# Fitting a minibinder to a YdhG-like domain

A histidine sits on a strand of our target, a YdhG-like domain-containing protein from Chloroflexota. Its ring can both pack against hydrophobic side chains and form hydrogen bonds, a versatility that suits a site mixing leucines, serines and charged residues.

The target sequence: MNIDKFLENFSPKIQSLSNEVRRLILTTLPKAVEEIDISSNLIGYGITPGLKGTVFTLMPTKNHVTIGFYKGTELEDPHKLLTGTGKVHRHVKVKNIEQLSSFALINLVEEAVGAIKLRVECSMEK

The starting minibinder, 82 residues long: SLEELFERGGLENRDPFLREIYEKVRRILSAGEPDRALAEDVLEEAEDKKEIVEIFSGFAAVIEILAFMIEILRDYLRRHPQ

This is the structural model for those sequences.
């Protein structure tokens, strides 16, 4: 299954918003492994295949697109965008394209990518 | 059994993260020597996956399988102290 087929069951608005979220993620993590998990109704984005390498999840719903942050409990979140009650996972609900231009959200996405990139870069330099 | 629950749920080919965790649990249980470090690692992974499923889909069958594997791994760790 490809991304277009995964998204086609959602409204045109949610399809467009999902693709804009995808663009943000792939701009900040260009070599992401992108994996569709149909039974969980989400797309995972990570540095390696599987959950342990995951940085973001993307879950379309009828009314918004949720960006999940694996290990989001460990991220600096000065604008308090992250919600959720889990031990490791946090998320942000994106309801419109204007939210994706928010400095606060872009910075949070960049911080999550920065944390993973630093770990990978340290491993590669050895 | 865990295998029956996993197959009955129809999940083995639809959730690659769940399948990976399941295969690791099977390897741990079938190994000739205890591997406490791997069991601890897989337990953490299963707990994290269960949390993600609870947040995003709430898919009860997947949550049930993960809860069962978590209990198997906890029992395994109790039986193989450091």
């Amino acid at each position: 299954m490809n991304i277009d087929k995964f998204l086609e069951n959602f409204s045109p608005k949610i399809q467009s918003l999902s693709n804009e979220v995808r663009r943000l993620i792939l701009t900040t993590l260009p070599k992401a492994v992108e994996e569709i998990d149909i039974s969980s109704n989400l797309i995972g984005y990570g540095i390696t295949p599987g959950l342990k390498g995951t940085v973001f999840t993307l879950m379309p719903t009828k009314n918004h697109v949720t960006i999940g942050f694996y290990k989001g409990t460990e991220l600096e979140d000065p604008h308090k965008l992250l919600t959720g009650t889990g031990k490791v996972h946090r998320h942000v609900k994106v309801k419109n394209i204007e939210q994706l231009s928010s400095f606060a959200l872009i910075n949070l996405v960049e911080e999550a990518v920065g944390a993973i990139k630093l770990r990978v870069e340290c491993s590669m330099e050895k | 059994s865990l295998e029956e629950l996993f197959e009955r749920g129809g999940l083995e080919n639809r959730d690659p993260f769940l399948r990976e965790i399941y295969e690791k649990v099977r390897r741990i249980l079938s190994a000739g020597e205890p591997d406490r470090a791997l069991a601890e690692d897989v337990l953490e992974e299963a707990e994290d996956k269960k949390e993600i499923v609870e947040i995003f889909s709430g898919f009860a069958a997947v949550i049930e399988i993960l809860a069962f594997m978590i209990e198997i791994l906890r029992d395994y760790l109790r039986r193989h102290p450091q």

That histidine is the target's H89, and the binder's third helix lies against it. Every structure here is computed, and every binding outcome is inferred from those models rather than measured. Each mutant is made from, and compared with, the incumbent: the best design so far.

## The loops and the third helix

Are E45R and F59H together likely to strengthen binding? Prediction: no, they probably weaken it. The binder's E45, on helix 3, rests against target L51 and K52, while its loop residue F59 lies on target S39. The mutant has no reliable pose. Arginine may be unwelcome beside the positive K52, but the two mutations cannot be separated.

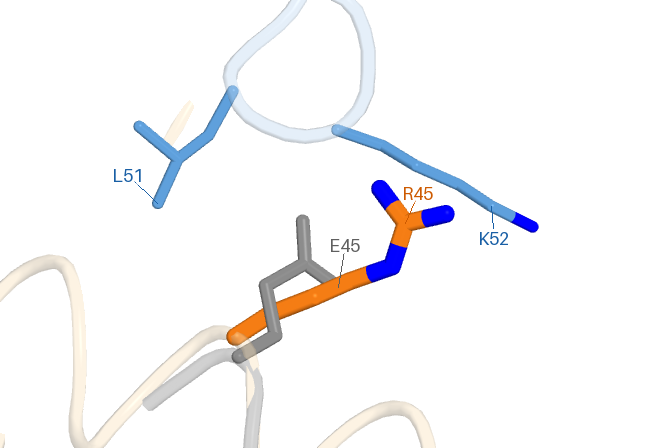
E45R beside target L51 and K52, with the old side chain gray, the new one orange and target residues blue. Only one of the repeated predictions is pictured each time, with dashes for its possible hydrogen bonds; the text goes by what most predictions agree on, which may be fewer bonds.

Does D15R leave binding increased, decreased or unchanged? Prediction: decreased. The binder's loop residue D15 hydrogen-bonds to target S39 but sits near the like charge of target D37. A positive side chain looks like a natural remedy, yet the model cannot place this mutant with confidence. The short aspartate's fit against S39 may outweigh the repulsion.

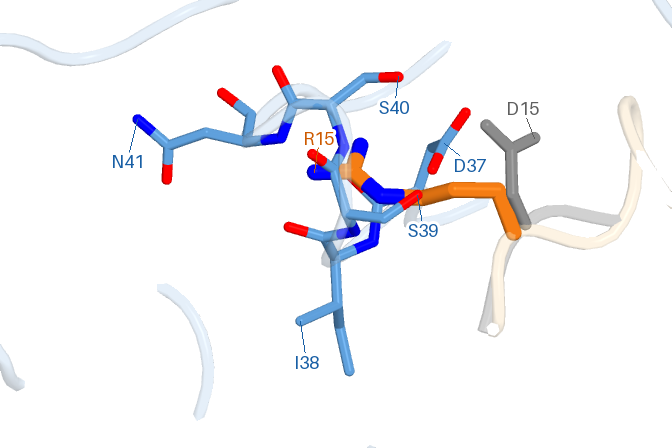
D15R laid onto the incumbent's pose, near target D37, S39 and S40.

Would D15Y hurt the binder's grip on the target? Prediction: yes, it would weaken binding. Tyrosine removes the charge and can still hydrogen-bond, but no dependable pose emerges. Like arginine, it may be too large to reproduce aspartate's contact with target S39.

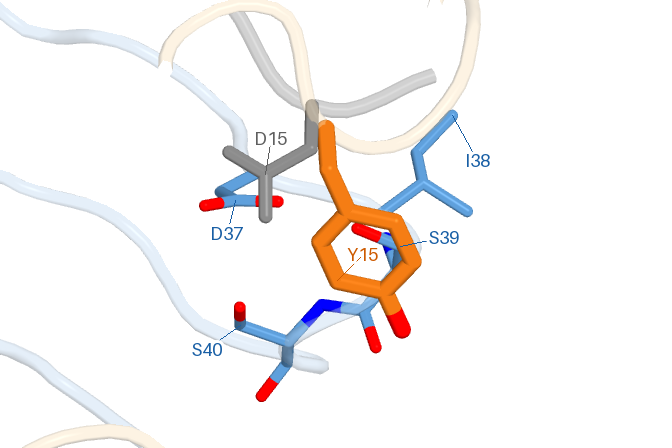
D15Y laid onto the incumbent's pose, alongside target D37 through S40.

## Around the target's histidine

Does I52L weaken or strengthen binding? Prediction: it strengthens it, and this mutant becomes the incumbent. On helix 3, the binder's isoleucine touches target L51 and H89. Leucine keeps H89 and trades L51 for target L42, while binder F56 loses its own contact with H89. Branching farther from the backbone plausibly gives a better fit at the same size.

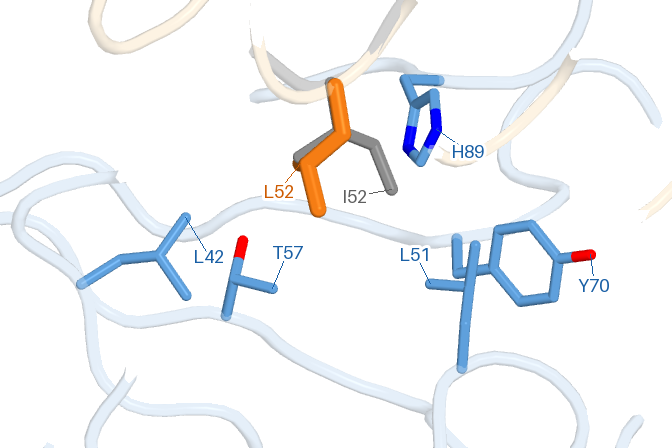
I52L among target L42, L51 and H89.

Does binding survive D15N and L52I intact? Prediction: no, it weakens. Asparagine removes the charge near target D37, while isoleucine reverses the previous gain, replacing the leucine against target L42 and H89. The resulting pose is uncertain. The reversal could explain the decline, so asparagine's own effect remains unclear.

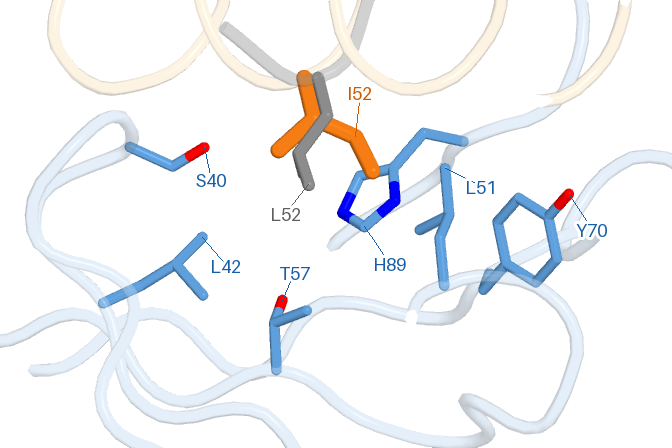
L52I with target L42, L51 and H89.

Are E45D and F56P likely to strengthen binding? Prediction: no, they probably weaken it greatly. Aspartate shortens the binder side chain that reaches target L51 and K52. Proline removes a ring nestled against target L42, M59 and T66, and lacks the backbone NH that a helix normally uses. That makes proline the natural suspect, though this double mutant offers no trustworthy pose to check.

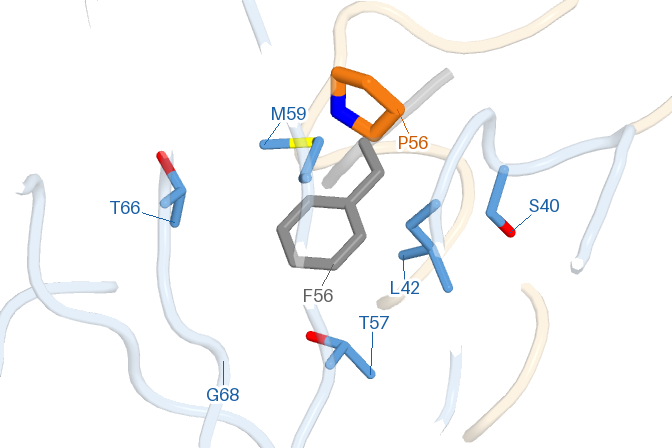
F56P facing target L42, M59 and T66.

Is binding increased, decreased or unchanged with D48Q? Prediction: decreased. The binder's D48, on helix 3, hydrogen-bonds to target Y70, touches V88 and makes a backbone hydrogen bond to H89. With glutamine, the binder finds no convincing placement, suggesting that this spot prefers aspartate's short reach, its charge, or both.

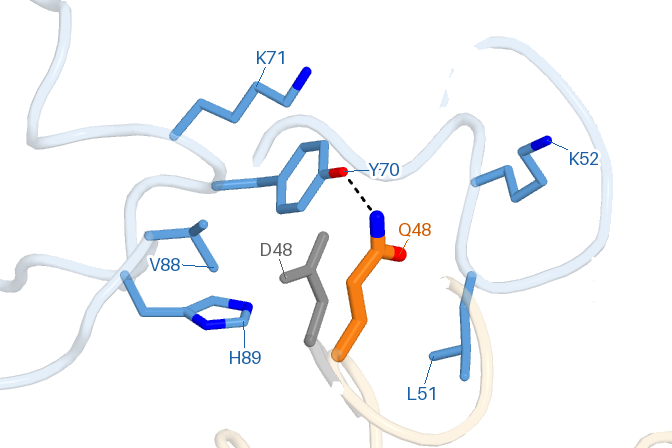
D48Q near target Y70, V88 and H89.

Would L52K hurt the binder's grip? Prediction: yes, it would loosen it. Lysine replaces the leucine lying against target L42 and H89, and the pose becomes unreliable. Tucking a charge into this patch probably costs favorable interactions with water and returns little.

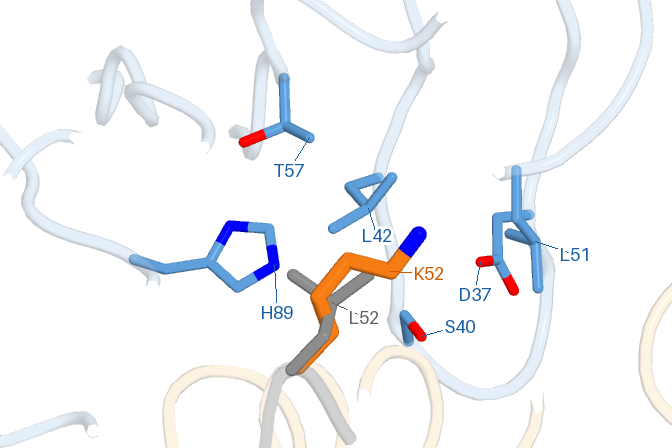
L52K among target L42, L51 and H89.

## The target's aspartate and serines

Do E20N and K49Y weaken or strengthen binding? Prediction: they strengthen it greatly, and both join L52 in the incumbent. On helix 3, binder K49 forms a salt bridge with target D37 and a hydrogen bond with S40; tyrosine hydrogen-bonds to both. On helix 2, binder E20 only grazes target P49, G50 and L51, whereas asparagine settles against G50.

Elsewhere, binder P16 gains contact with target I36 and D37, binder F17 reaches D37, and binder F56 leaves target L42. Closer seating of helix 2 may explain the gain, but neither mutation can claim it alone.

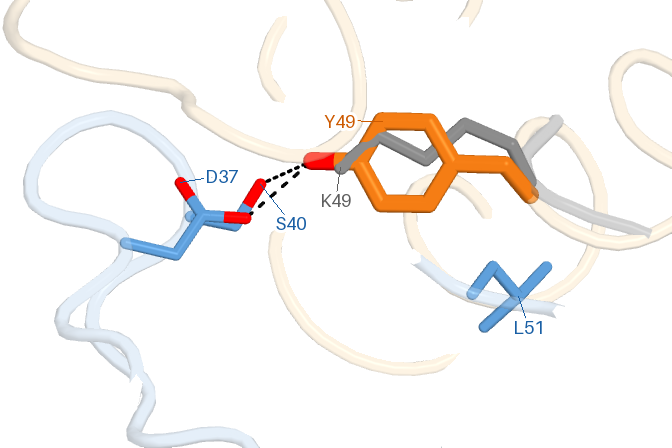
K49Y beside target D37, S40 and L51.

Does binding survive R14K intact? Prediction: yes, it stays about the same, so the incumbent keeps R14. Either residue in this binder loop makes backbone-to-backbone hydrogen bonds with target I38 and S39. Those bonds do not involve the side chain, which probably explains why a conservative swap is tolerated.

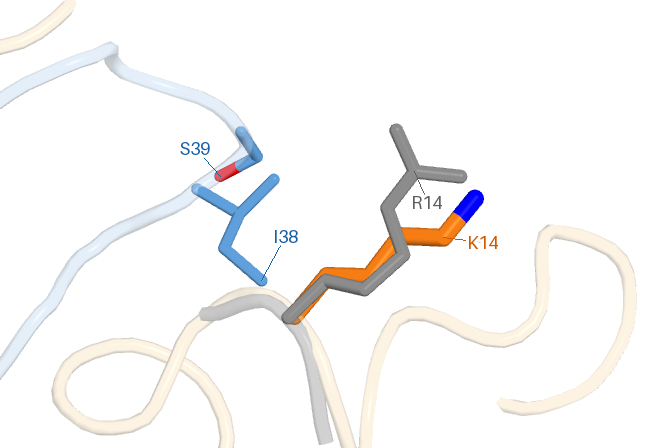
R14K next to target I38 and S39.

## Along the helices and their flanking loops

Are D41E and E51N likely to strengthen binding? Prediction: no, they probably weaken it sharply. On helix 3, binder D41 forms a salt bridge with target K52, and binder E51 hydrogen-bonds to the backbone of target K87, V88 and H89. The mutant cannot be placed reliably. Shorter, neutral asparagine may fail to span that backbone, although lengthening D41 could also contribute.

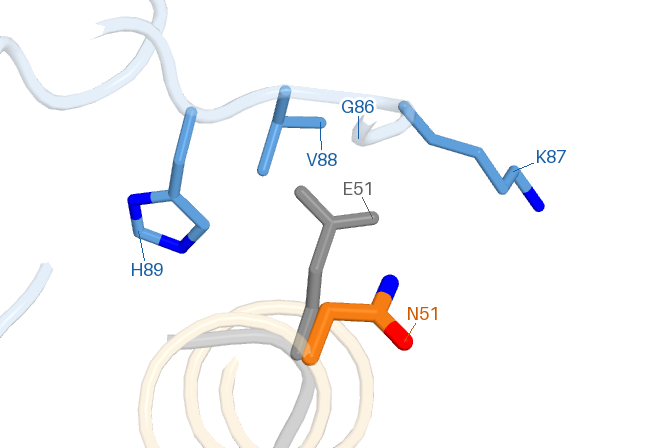
E51N laid onto the incumbent's pose, beside target G86 through H89.

Do N20R and L52I leave binding increased, decreased or unchanged? Prediction: greatly decreased. Arginine keeps the contact with target G50, adds P49 and forms a salt bridge with E35. Isoleucine keeps target H89 but trades L42 for Y70. Meanwhile, H89 loses its backbone hydrogen bond from binder D48 and its packing with binder E51. That disturbance may outweigh the new salt bridge, consistent with the earlier preference for leucine, though arginine may share the blame.

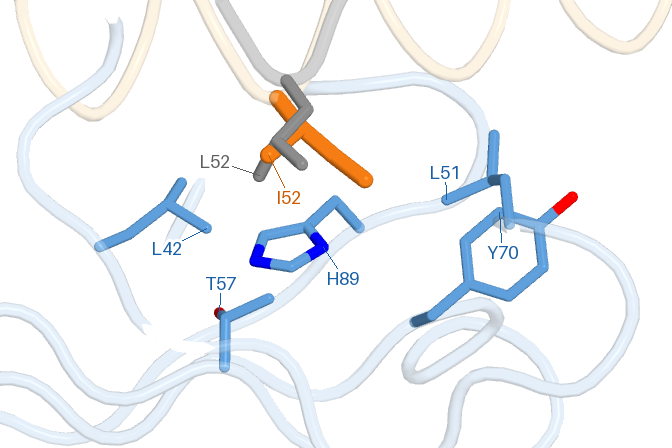
L52I among target L42, Y70 and H89.

Would L11Q and F59I hurt the binder's grip? Prediction: yes, they would weaken it. Binder position 11 only brushes target S39 before and after, but isoleucine at 59 gives up the ring's firmer contact with that serine. Binder R14 also loses its backbone bonds to target I38 and S39, and binder D15 no longer packs against S39. Loosening around the serine is a plausible cause, despite new contacts with target D37 and L51.

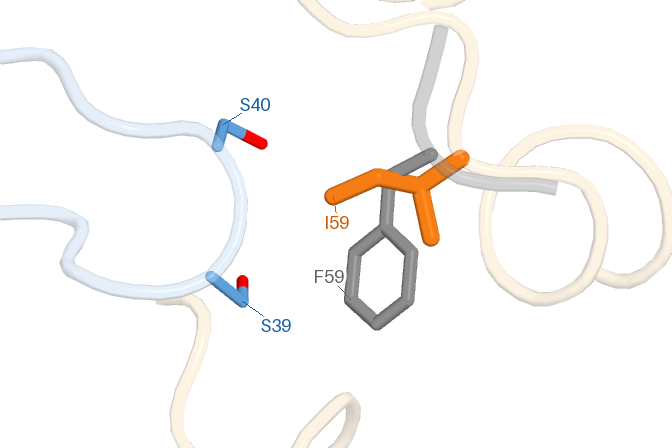
F59I near target S39 and S40.

Do E51W and F59N weaken or strengthen binding? Prediction: they weaken it greatly. Tryptophan lies against target T85, G86 and H89 but loses glutamate's hydrogen bonds to the backbone. Asparagine replaces packing on target S39 with a bond to its backbone, and binder E44 loses a salt bridge to target K71. As with E51N, losing the carboxylate may be costly, though neither mutant isolates it.

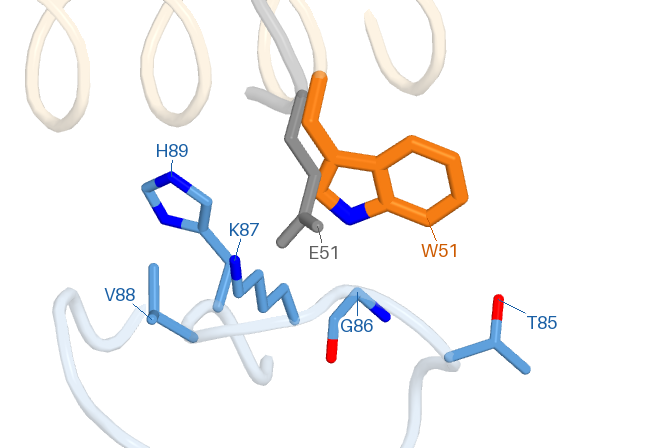
E51W alongside target T85 through H89.

Does binding survive P16N and E45M intact? Prediction: no, it weakens sharply. On helix 2, binder P16 packs against target I36 and D37; asparagine hydrogen-bonds to both and touches E35. Methionine keeps glutamate's contact with target K52 but loses L51. With new hydrogen bonds appearing, the contacts do not readily explain so large a drop. Proline's rigidity may matter.

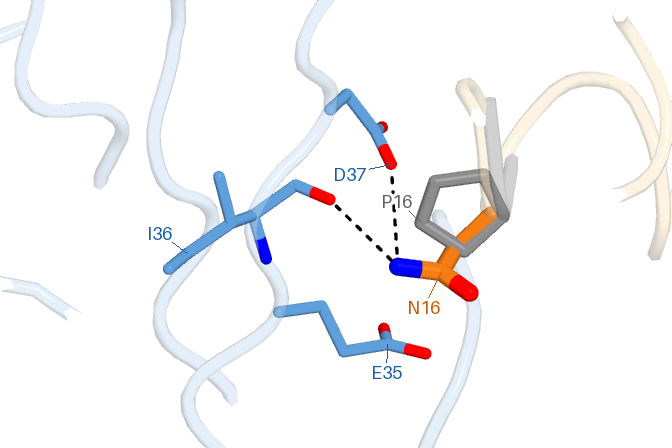
P16N beside target E35, I36 and D37.

Are N13G and E45H likely to strengthen binding? Prediction: no, they probably weaken it substantially. Glycine loses the binder loop's faint touch on target I38 at this position, and histidine only skims target L51 and K52, where glutamate packs. Binder E44 also loses its salt bridge to K52, and binder F17 leaves target D37 and G44. A poorer fit around K52 or a floppier loop could be responsible.

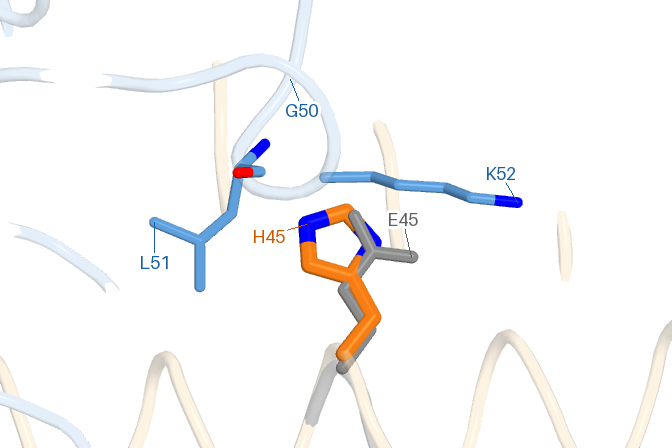
E45H near target G50, L51 and K52.

## The target's methionine patch

Is binding increased, decreased or unchanged with F56Y? Prediction: increased, and the mutant becomes the incumbent. By now, binder F56 on helix 3 rests against target M59 and H91. Tyrosine keeps both contacts and adds a hydrogen bond to H91, the likeliest source of the gain. Other packing shifts too: binder P16 gains target E35 and binder Y49 gains target L51, while binder F17 loses target D37 and G44, and binder L52 loses target L42.

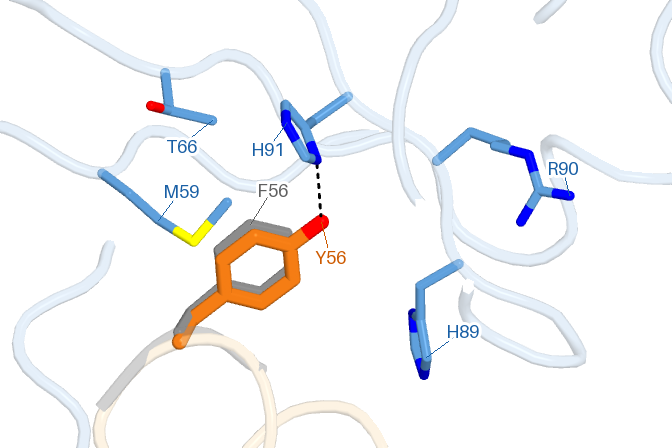
F56Y with target M59, H89 and H91.

## What this target wants

The best design overall carries E20N, K49Y, I52L and F56Y. It has a confidently modelled interface and is predicted to bind far better than the start.

Its sequence: SLEELFERGGLENRDPFLRNIYEKVRRILSAGEPDRALAEDVLEEAEDYKELVEIYSGFAAVIEILAFMIEILRDYLRRHPQ

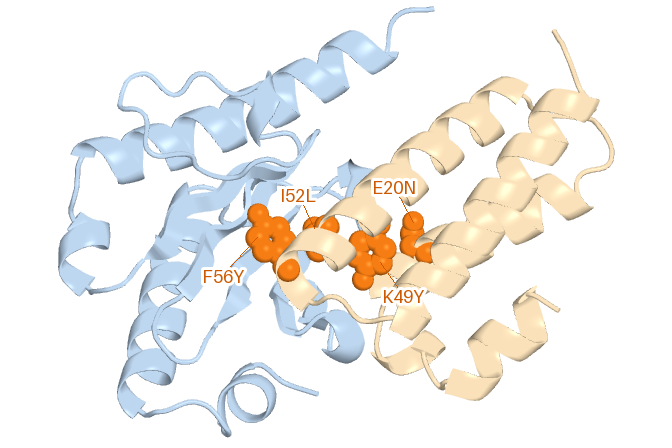
The final complex, with the target pale blue, the binder pale orange and side chains that differ from the start as orange spheres.

The predictions favor a helix that surrounds target H89 with both polar and hydrophobic groups. On the binder, that means aspartate at 48 to bond with target Y70, leucine rather than isoleucine or lysine at 52, and tyrosine at 56 to pack against target M59 and bond with H91. Paired mutations also point, less directly, to glutamate at 51 for the target backbone from K87 to H89, and to keeping the binder's acidic D41 and E45 near target K52.

Around target D37 through S40, the models favor the binder's short D15, intact backbone bonds at 14, where arginine and lysine both serve, and probably its P16 and F59. Binder Y49, bonding to target D37 and S40, is favored together with a compact N20 against target G50.

The predictions argue against bulk at binder position 15, charge at 52 and probably proline within helix 3. They also suggest that an added salt bridge or hydrogen bond is no assurance of a better design when established contacts are lost along with it.